Side-chain changes in an antibody Fv modelled against glutaredoxin

The starting design is an antibody Fv that sits against the C-terminal region of its target, glutaredoxin. Its heavy-chain loops gather around the target's tail and a neighbouring helix end, while its light-chain loops reach an adjacent turn between two strands.

Target sequence: MIEIYGIPKEAYHCYGCISAMKLLDDLGIPYTLKPVFKQVGVDIIPDRDMIEELAGRLNSKSLRFVYPQIFINNEHIGGYKELRAIYDY

Starting design: VH: QVQLVQSGSELKKPGASVRISCKASGYDFTRSRINWVRQAPGQGLEWMGWIKTRKGKPTYAQAFTGRFVFSLDTSVNTAYLQINSLEAGDTAVYYCARNDIFLIGVLDYWGQGTLVTVSS VL: QSALTQPPSASGSPGQSVTISCTGTSSNIGKSDSISWYQQHPGSAPKLIIYEVSKRPSGVPDRFSGSKSGNTASLTVSGLQAEDEADYYCSSGGVNTGGVFGGGTKLTVL

Folding the sequences together gives this model.
């Protein structure tokens, strides 16, 4: 199971997030996006609960991350570069 | 049906080389890794490394960086393990096993094994 | 990546349940679901019986089950039968880096 903590297009452009999802879509590999921004009314703001979930999984004291952060079978693999290396057969 | 069929047993002298084949059928060979696993007589399983089957890029476990060479012939859906400068300690059964991209980290299909015996 | 520790042997009588442990670290067992179990009868290749901690491939009887607690994965064989006498190996990893096998457990049916 693949999980991507990432910035949704509605919030702003995240090249790594878009590229990771495109890679998996092109291969037909399912994944779950865990967006770190949420819509509140007309605004899109950071989702603190989602970011704290990520921090807990990484055992991080910081809430500041580079995105995406990708997990495969609950193992943290890193970002788009690491995902590409795994699926570059 | 997914199948991995390996070449037959080998009897070799120290210093010789051997090449074991692993022919795959029943799936898209190029969307996988072929793993090699060693089992010495009476011993457990030991992961040797894998080869990514589209581009032919090998990865070796640390103990197997040297005399062991993974290769492919994708025209016949076949992976190879070559062992150079054979030693008596190389006597073992060698397995190939498939790791599919949809089930990463899992060795779901195995070859029947190839016994290599190295003796003087 | 650390070695996975299994008991060298286990035994049970027909109809009983036996659990085989596989202990690793937080990184290879605790925080990873890339955990598999393989059965090997004498003279035969290993066969996948459990993957992703607890999932059974098609054709594997439901008396084989897998679980994980902390840094220990477990294989349980319930309703023990004579044909279950085999060697059992746990494995972890193989996603980004190479996998590792446990030392194996010889299961004897008494």
């Amino acid at each position: 199971m693949i999980e991507i903590y990432g910035i949704p297009k509605e919030a702003y452009h995240c090249y790594g997030c878009i590229s990771a999802m495109k890679l998996l879509d092109d291969l037909g590999i399912p994944y779950t996006l865990k967006p770190v921004f949420k819509q509140v009314g007309v605004d899109i703001i950071p989702d603190r609960d989602m970011i704290e979930e990520l921090a807990g999984r990484l055992n991080s004291k910081s809430l500041r991350f580079v995105y995406p952060q990708i997990f495969i079978n609950n193992e943290h693999i890193g970002g788009y570069k690491e995902l590409r290396a795994i699926y570059d057969y | 049906q997914v199948q991995l069929v390996q070449s037959g047993s080998e009897l070799k002298k120290p210093g010789a080389s051997v090449r074991i084949s692993c022919k795959a059928s029943g799936y898209d060979f190029t969307r996988s890794r072929i793993n090699w696993v060693r089992q010495a007589p009476g011993q457990g399983l030991e992961w040797m490394g894998w080869i990514k089957t589209r581009k032919g890029k090998p990865t070796y476990a640390q103990a197997f960086t040297g005399r062991f060479v993974f290769s492919l012939d994708t025209s016949v859906n076949t992976a190879y393990l070559q062992i150079n400068s054979l030693e008596a300690g190389d006597t073992a059964v060698y397995y190939c096993a498939r790791n599919d991209i949809f089930l990463i980290g899992v060795l779901d299909y195995w070859g029947q094994g190839t016994l290599v015996t190295v003796s003087s | 990546q650390s070695a996975l520790t299994q008991p060298p042997s286990a035994s049970g009588s027909p109809g009983q349940s036996v659990t085989i442990s596989c202990t690793g670290t937080s990184s290879n067992i605790g925080k990873s679901d890339s955990i598999s179990w393989y059965q090997q009868h004498p003279g035969s290749a290993p066969k996948l019986i459990i993957y992703e901690v607890s999932k059974r491939p098609s054709g594997v009887p439901d008396r084989f089950s897998g679980s994980k607690s902390g840094n220990t994965a477990s294989l349980t064989v319930s309703g023990l039968q004579a044909e279950d006498e085999a060697d059992y190996y746990c494995s972890s990893g193989g996603v980004n880096t190479g996998g590792v096998f446990g030392g194996g457990t010889k299961l004897t049916v008494l």

All structures and effects on binding described here come from computer prediction, not from experiment. Residues are numbered sequentially along each chain, without an antibody numbering scheme.

At the outset, heavy-chain Arg31, Arg33 and Lys52 hydrogen-bond to the backbone of target Leu27, Ile86 and Ala85, respectively. Heavy-chain Lys52, Arg54, Lys55 and Ile101 surround target Tyr89, and heavy-chain Lys55 forms a salt bridge with target Asp88. Light-chain Asp33 and Ser34 engage the target's Asn73–Asn74 turn, while light-chain Val95 and Asn96 rest against target Ile72 and Ile86.

Step 1 makes the heavy-chain change I101M in CDR-H3, where isoleucine lies against target Tyr89. Predicted binding is essentially unchanged, and the starting design remains the baseline, meaning the best design so far. Methionine reaches target Tyr87 as well as Tyr89, but the cost of ordering a more flexible side chain may offset the added contact.

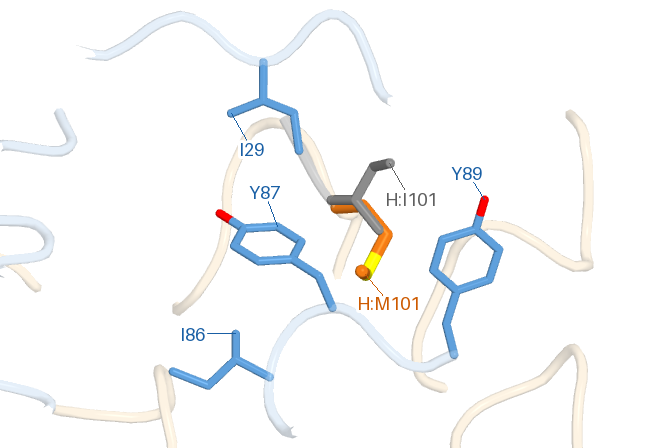
Heavy-chain I101M near target Ile29, Ile86, Tyr87 and Tyr89, with the old side chain in gray, the new one in orange and target residues in blue. These views use one predicted model apiece and draw its polar contacts as dashes; the text follows the consensus of the predictions, so the two can differ.

Step 2 tries light-chain D33Y in CDR-L1. The aspartate nestles against the target's turn, with a backbone-to-backbone hydrogen bond to Asn73 and a hydrogen bond to Asn74. The variant is a poorer predicted binder and is dropped. It cannot be placed reliably on the target, so its contacts are unknown; an aromatic ring may be too bulky for this polar site.

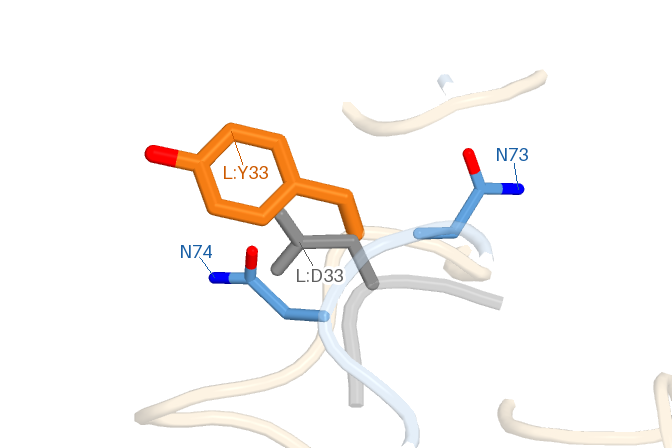
Light-chain D33Y beside target Asn73 and Asn74.

Step 3 introduces light-chain S32T, at a CDR-L1 serine that only grazes target Asn73 and Glu75. The modelled interaction gets stronger, and the change enters the baseline. Threonine sits against target Glu75 and hydrogen-bonds to it, although heavy-chain Lys55 loses its packing against target Tyr89. Since serine also has a hydroxyl, threonine's methyl group probably helps by orienting that hydroxyl and adding contact surface.

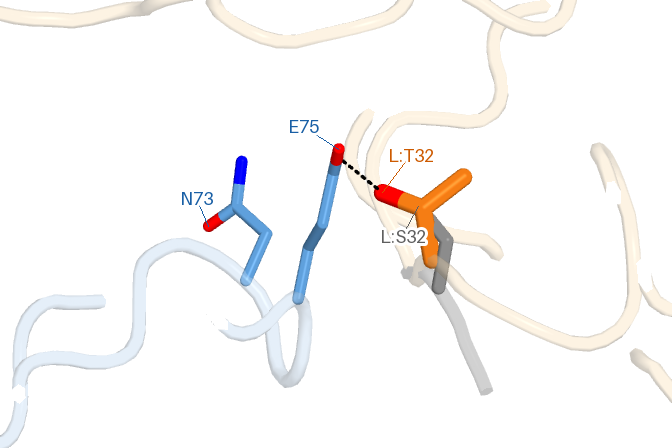
Light-chain S32T with target Asn73 and Glu75.

In step 4, light-chain S34Y replaces the CDR-L1 serine that hydrogen-bonds to target Asn73. Predicted binding is greatly reduced, so serine stays. No dependable bound arrangement emerges. Tyrosine carries its hydroxyl much farther from the backbone, and it likely cannot reproduce the short-range bond without crowding the turn.

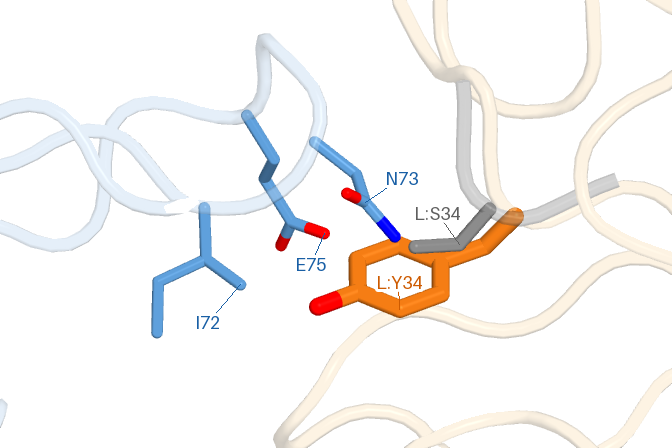
Light-chain S34Y near target Ile72, Asn73 and Glu75.

Step 5 combines heavy-chain R54I and K57L with light-chain T32H and V95Y. In CDR-H2, heavy-chain Arg54 touches target Tyr89, while heavy-chain Lys57 has no consistent partner. Light-chain Thr32 bonds to target Glu75, and light-chain Val95, in CDR-L3, now meets target Ile72, Ile77 and Ile86. The combination ranks far worse and is discarded. Its position on the target is uncertain, and no single change can be blamed, though losing the threonine bond and bringing a tyrosine hydroxyl among isoleucines are both plausible costs.

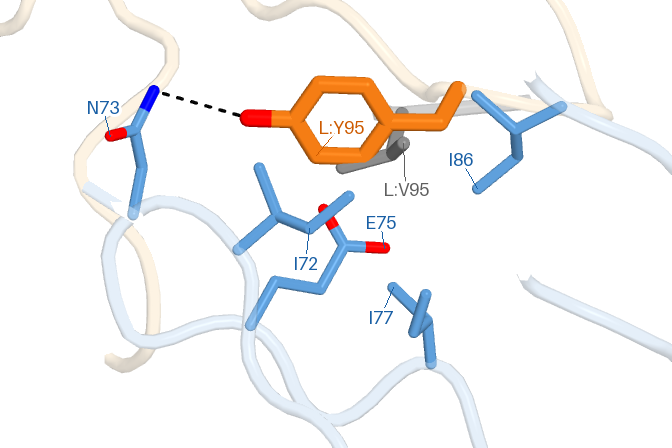
Light-chain V95Y with target Ile72, Asn73, Glu75, Ile77 and Ile86.

Step 6 makes heavy-chain R54V alone, shortening the residue that leans on target Tyr89. The design ranks about the same, and the baseline keeps arginine. Valine still touches the tyrosine, while heavy-chain Arg31 loses its contact with it. This suggests that the packing at heavy-chain position 54 does not need a positive charge.

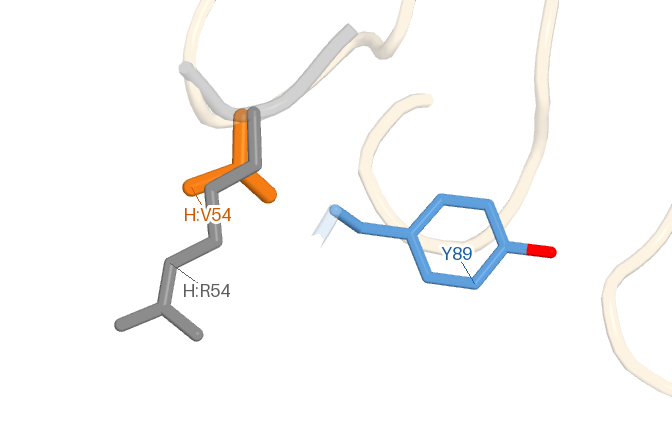
Heavy-chain R54V beside target Tyr89.

Step 7 joins heavy-chain R33M, I101M and F102G with light-chain V95F. Heavy-chain Arg33, in CDR-H1, bonds to the backbone of target Ile86. Heavy-chain Ile101 contacts target Ile29, Tyr87 and Tyr89, heavy-chain Phe102 contacts target Ile29, and light-chain Val95 covers target Ile72, Ile77 and Ile86. This design is predicted to bind more tightly, and all four changes are carried forward.

Light-chain Phe95 keeps the isoleucine contacts and adds target Glu75, while heavy-chain Met101 extends its position's reach to target Leu27. Heavy-chain Met33 and Gly102 make no persistent contact, and target Tyr89 regains heavy-chain Lys55 as a packing partner but loses heavy-chain Arg31. Fuller coverage of nonpolar surface may explain the gain, but the credit cannot be divided, and heavy-chain I101M alone is neutral in step 1.

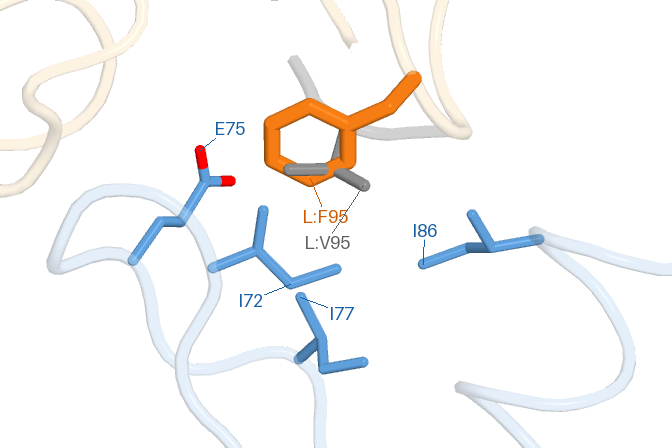
Light-chain V95F among target Ile72, Glu75, Ile77 and Ile86.

Step 8 tests light-chain T32H by itself, replacing the threonine that touches and hydrogen-bonds to target Glu75. The modelled interaction gets weaker, and threonine is retained. Histidine still lies against the glutamate but makes no hydrogen bond, supporting the inference that this bond underlies threonine's advantage.

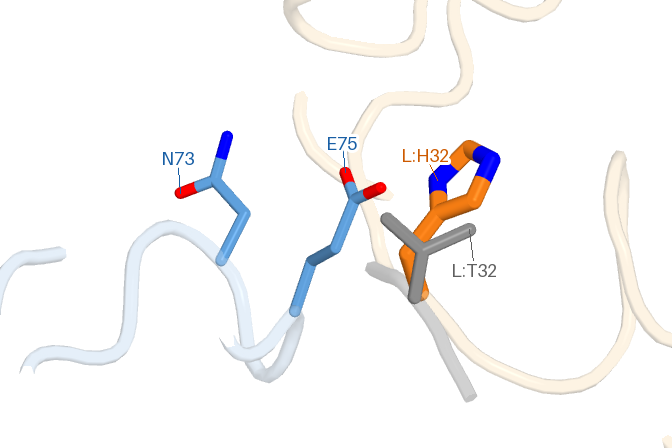
Light-chain T32H with target Asn73 and Glu75.

Step 9 applies light-chain K31I to a CDR-L1 lysine in glancing contact with target Asn74 and Glu75. Predicted binding holds roughly level, leaving the baseline as it is. Isoleucine is just as peripheral, and light-chain Phe95 loses touch with target Ile77. Neither side chain appears engaged enough in this setting for the exchange to matter.

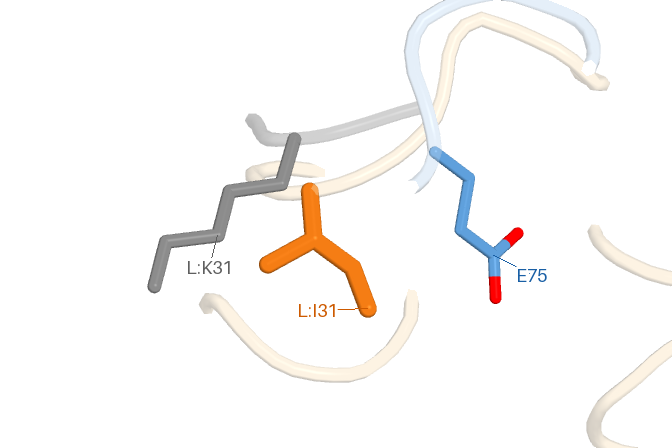
Light-chain K31I near target Glu75.

Step 10 makes the light-chain changes K31D, T32M, F95L and N96I. The lysine skims target Asn74 and Glu75, the threonine bonds to that glutamate, the phenylalanine spans it and the isoleucine patch, and the asparagine touches target Ile86. The result is a much poorer predicted binder and is set aside. With no trustworthy placement to inspect, possible causes include repulsion between the new aspartate and target Glu75, loss of the threonine hydroxyl, and thinner coverage of the patch.

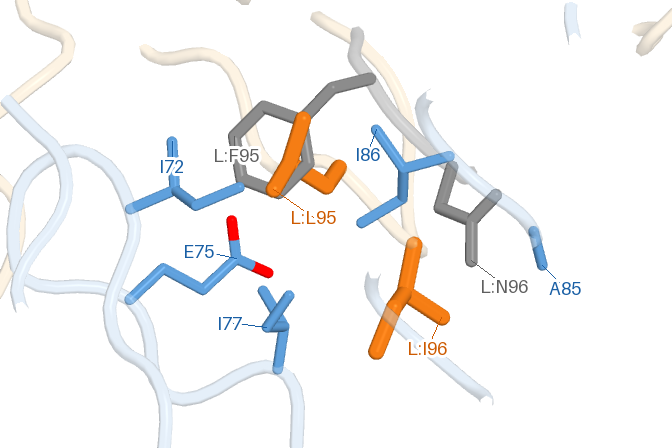
Light-chain F95L and N96I with target Ile72, Glu75, Ile77, Ala85 and Ile86.

Step 11 reverses a charge in CDR-L2 with light-chain E52R, where glutamate rests against target Asn73. Predicted binding is about the same, and the change is not kept. Arginine makes the same contact, which suggests that the sign of the charge matters little here.

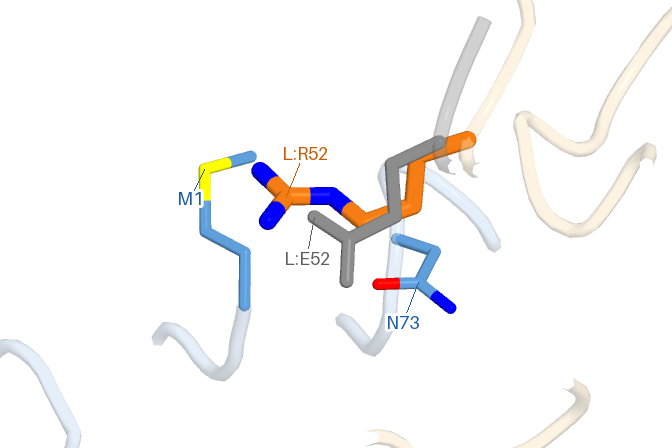
Light-chain E52R near target Met1 and Asn73.

Step 12 replaces the same glutamate, still against target Asn73, through light-chain E52I. Predicted binding is improved, and this becomes the baseline. Isoleucine also contacts the asparagine, and light-chain Lys31 now settles against target Glu75. An uncharged side chain may be cheaper to shield from water than either glutamate or arginine, and may let the neighbouring loop sit closer.

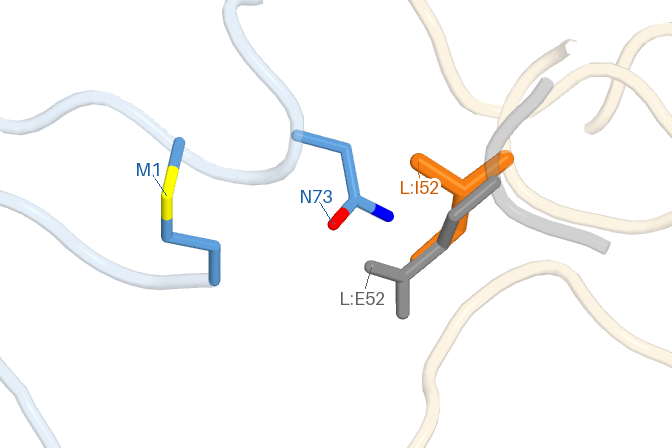
Light-chain E52I near target Met1 and Asn73.

Step 13 makes light-chain D33H, at the aspartate that hydrogen-bonds to target Asn73 and Asn74. The variant is predicted to bind more weakly, so aspartate remains. Histidine preserves the same bonds and packing, and the contacts therefore do not explain the loss. Taken with the tyrosine result, it may reflect a preference for aspartate's small size or negative charge.

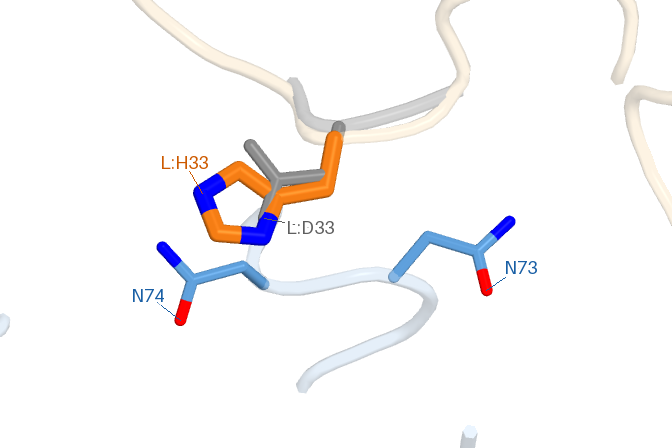
Light-chain D33H beside target Asn73 and Asn74.

In step 14, light-chain I52L exchanges the isoleucine touching target Asn73 for its isomer. The modelled interaction is effectively unchanged, and the baseline keeps isoleucine. Leucine maintains the contact, so nonpolar character seems to count for more than the exact branching.

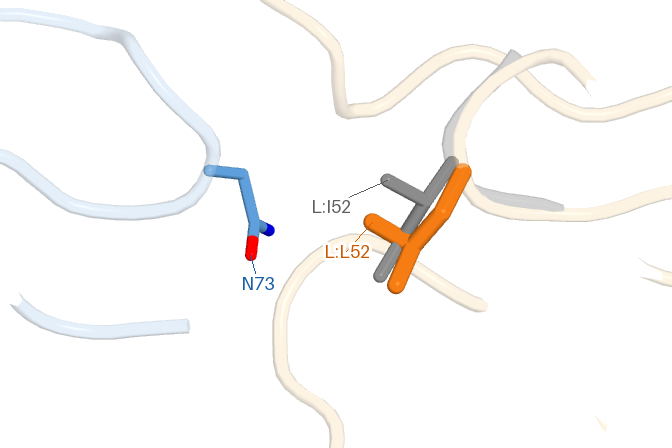
Light-chain I52L beside target Asn73.

Step 15 combines heavy-chain M33R and K52R with light-chain D33N and F95I. Heavy-chain Met33 by now touches target Tyr89, as does heavy-chain Lys52 in CDR-H2, which also bonds to the backbone of target Ala85. Light-chain Asp33 holds the target's turn, and light-chain Phe95 covers target Ile72, Glu75, Ile77 and Ile86. The design ranks far worse, and none of its changes is kept.

Heavy-chain Arg33 recovers its bond to the backbone of target Ile86. Heavy-chain Arg52 trades the lysine's contacts for a salt bridge with target Asp88, whose backbone gains a bond from heavy-chain Arg54. Meanwhile, heavy-chain Lys55 loses its own salt bridge and its hold on target Tyr89. Light-chain Asn33 lacks the hydrogen bond to target Asn74, and light-chain Ile95 misses target Ile77. The rearrangement around the tail and the light-chain losses could each contribute, but their effects cannot be separated.

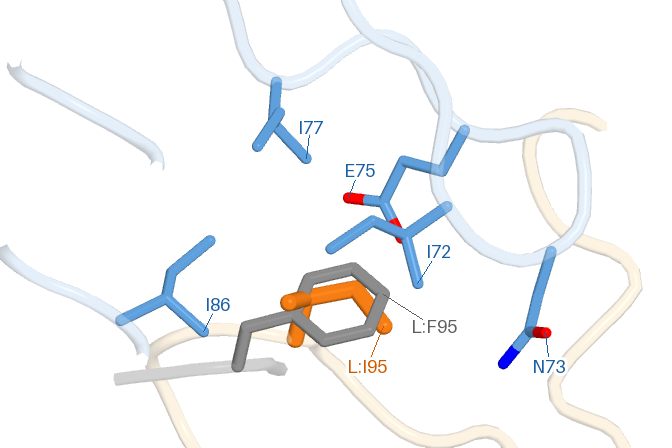
Light-chain F95I with target Ile72, Asn73, Glu75, Ile77 and Ile86.

The best design overall is the baseline from step 12, carrying heavy-chain R33M, I101M and F102G and light-chain S32T, E52I and V95F. It is a far better predicted binder than the starting design, and its interface is modelled with confidence.

Final design: VH: QVQLVQSGSELKKPGASVRISCKASGYDFTRSMINWVRQAPGQGLEWMGWIKTRKGKPTYAQAFTGRFVFSLDTSVNTAYLQINSLEAGDTAVYYCARNDMGLIGVLDYWGQGTLVTVSS VL: QSALTQPPSASGSPGQSVTISCTGTSSNIGKTDSISWYQQHPGSAPKLIIYIVSKRPSGVPDRFSGSKSGNTASLTVSGLQAEDEADYYCSSGGFNTGGVFGGGTKLTVL

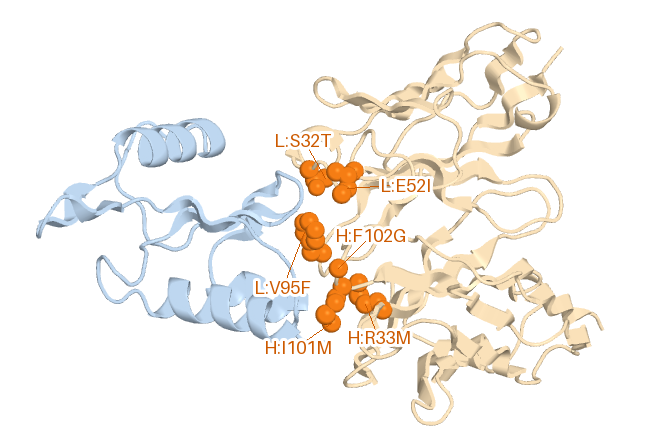
The whole final complex, with the target in pale blue, the binder in pale orange and side chains that differ from the start as orange spheres.

Along target Asn73, Asn74 and Glu75, the predictions favor compact hydrogen-bonding side chains: light-chain Thr32, Asp33 and Ser34. Beside them, light-chain position 52 does better with isoleucine or leucine than with either charged residue tried. The final model also has a backbone hydrogen bond from heavy-chain Ile104 to target Asn73 and a salt bridge from light-chain Lys31 to target Glu75.

On the nonpolar surfaces, the favored design places light-chain Phe95 over target Ile72, Ile77 and Ile86, and heavy-chain Met101 among target Leu27, Ile29, Tyr87 and Tyr89, although their benefit is seen only together with heavy-chain Met33 and Gly102. Heavy-chain Lys52 and Lys55 hold the target's tail, while heavy-chain position 54 accepts arginine or valine. The predictions argue against ring-bearing side chains at light-chain positions 32 to 34 and, less certainly, against combinations that loosen the lysines' grip on the tail or shrink the residue covering the isoleucine patch.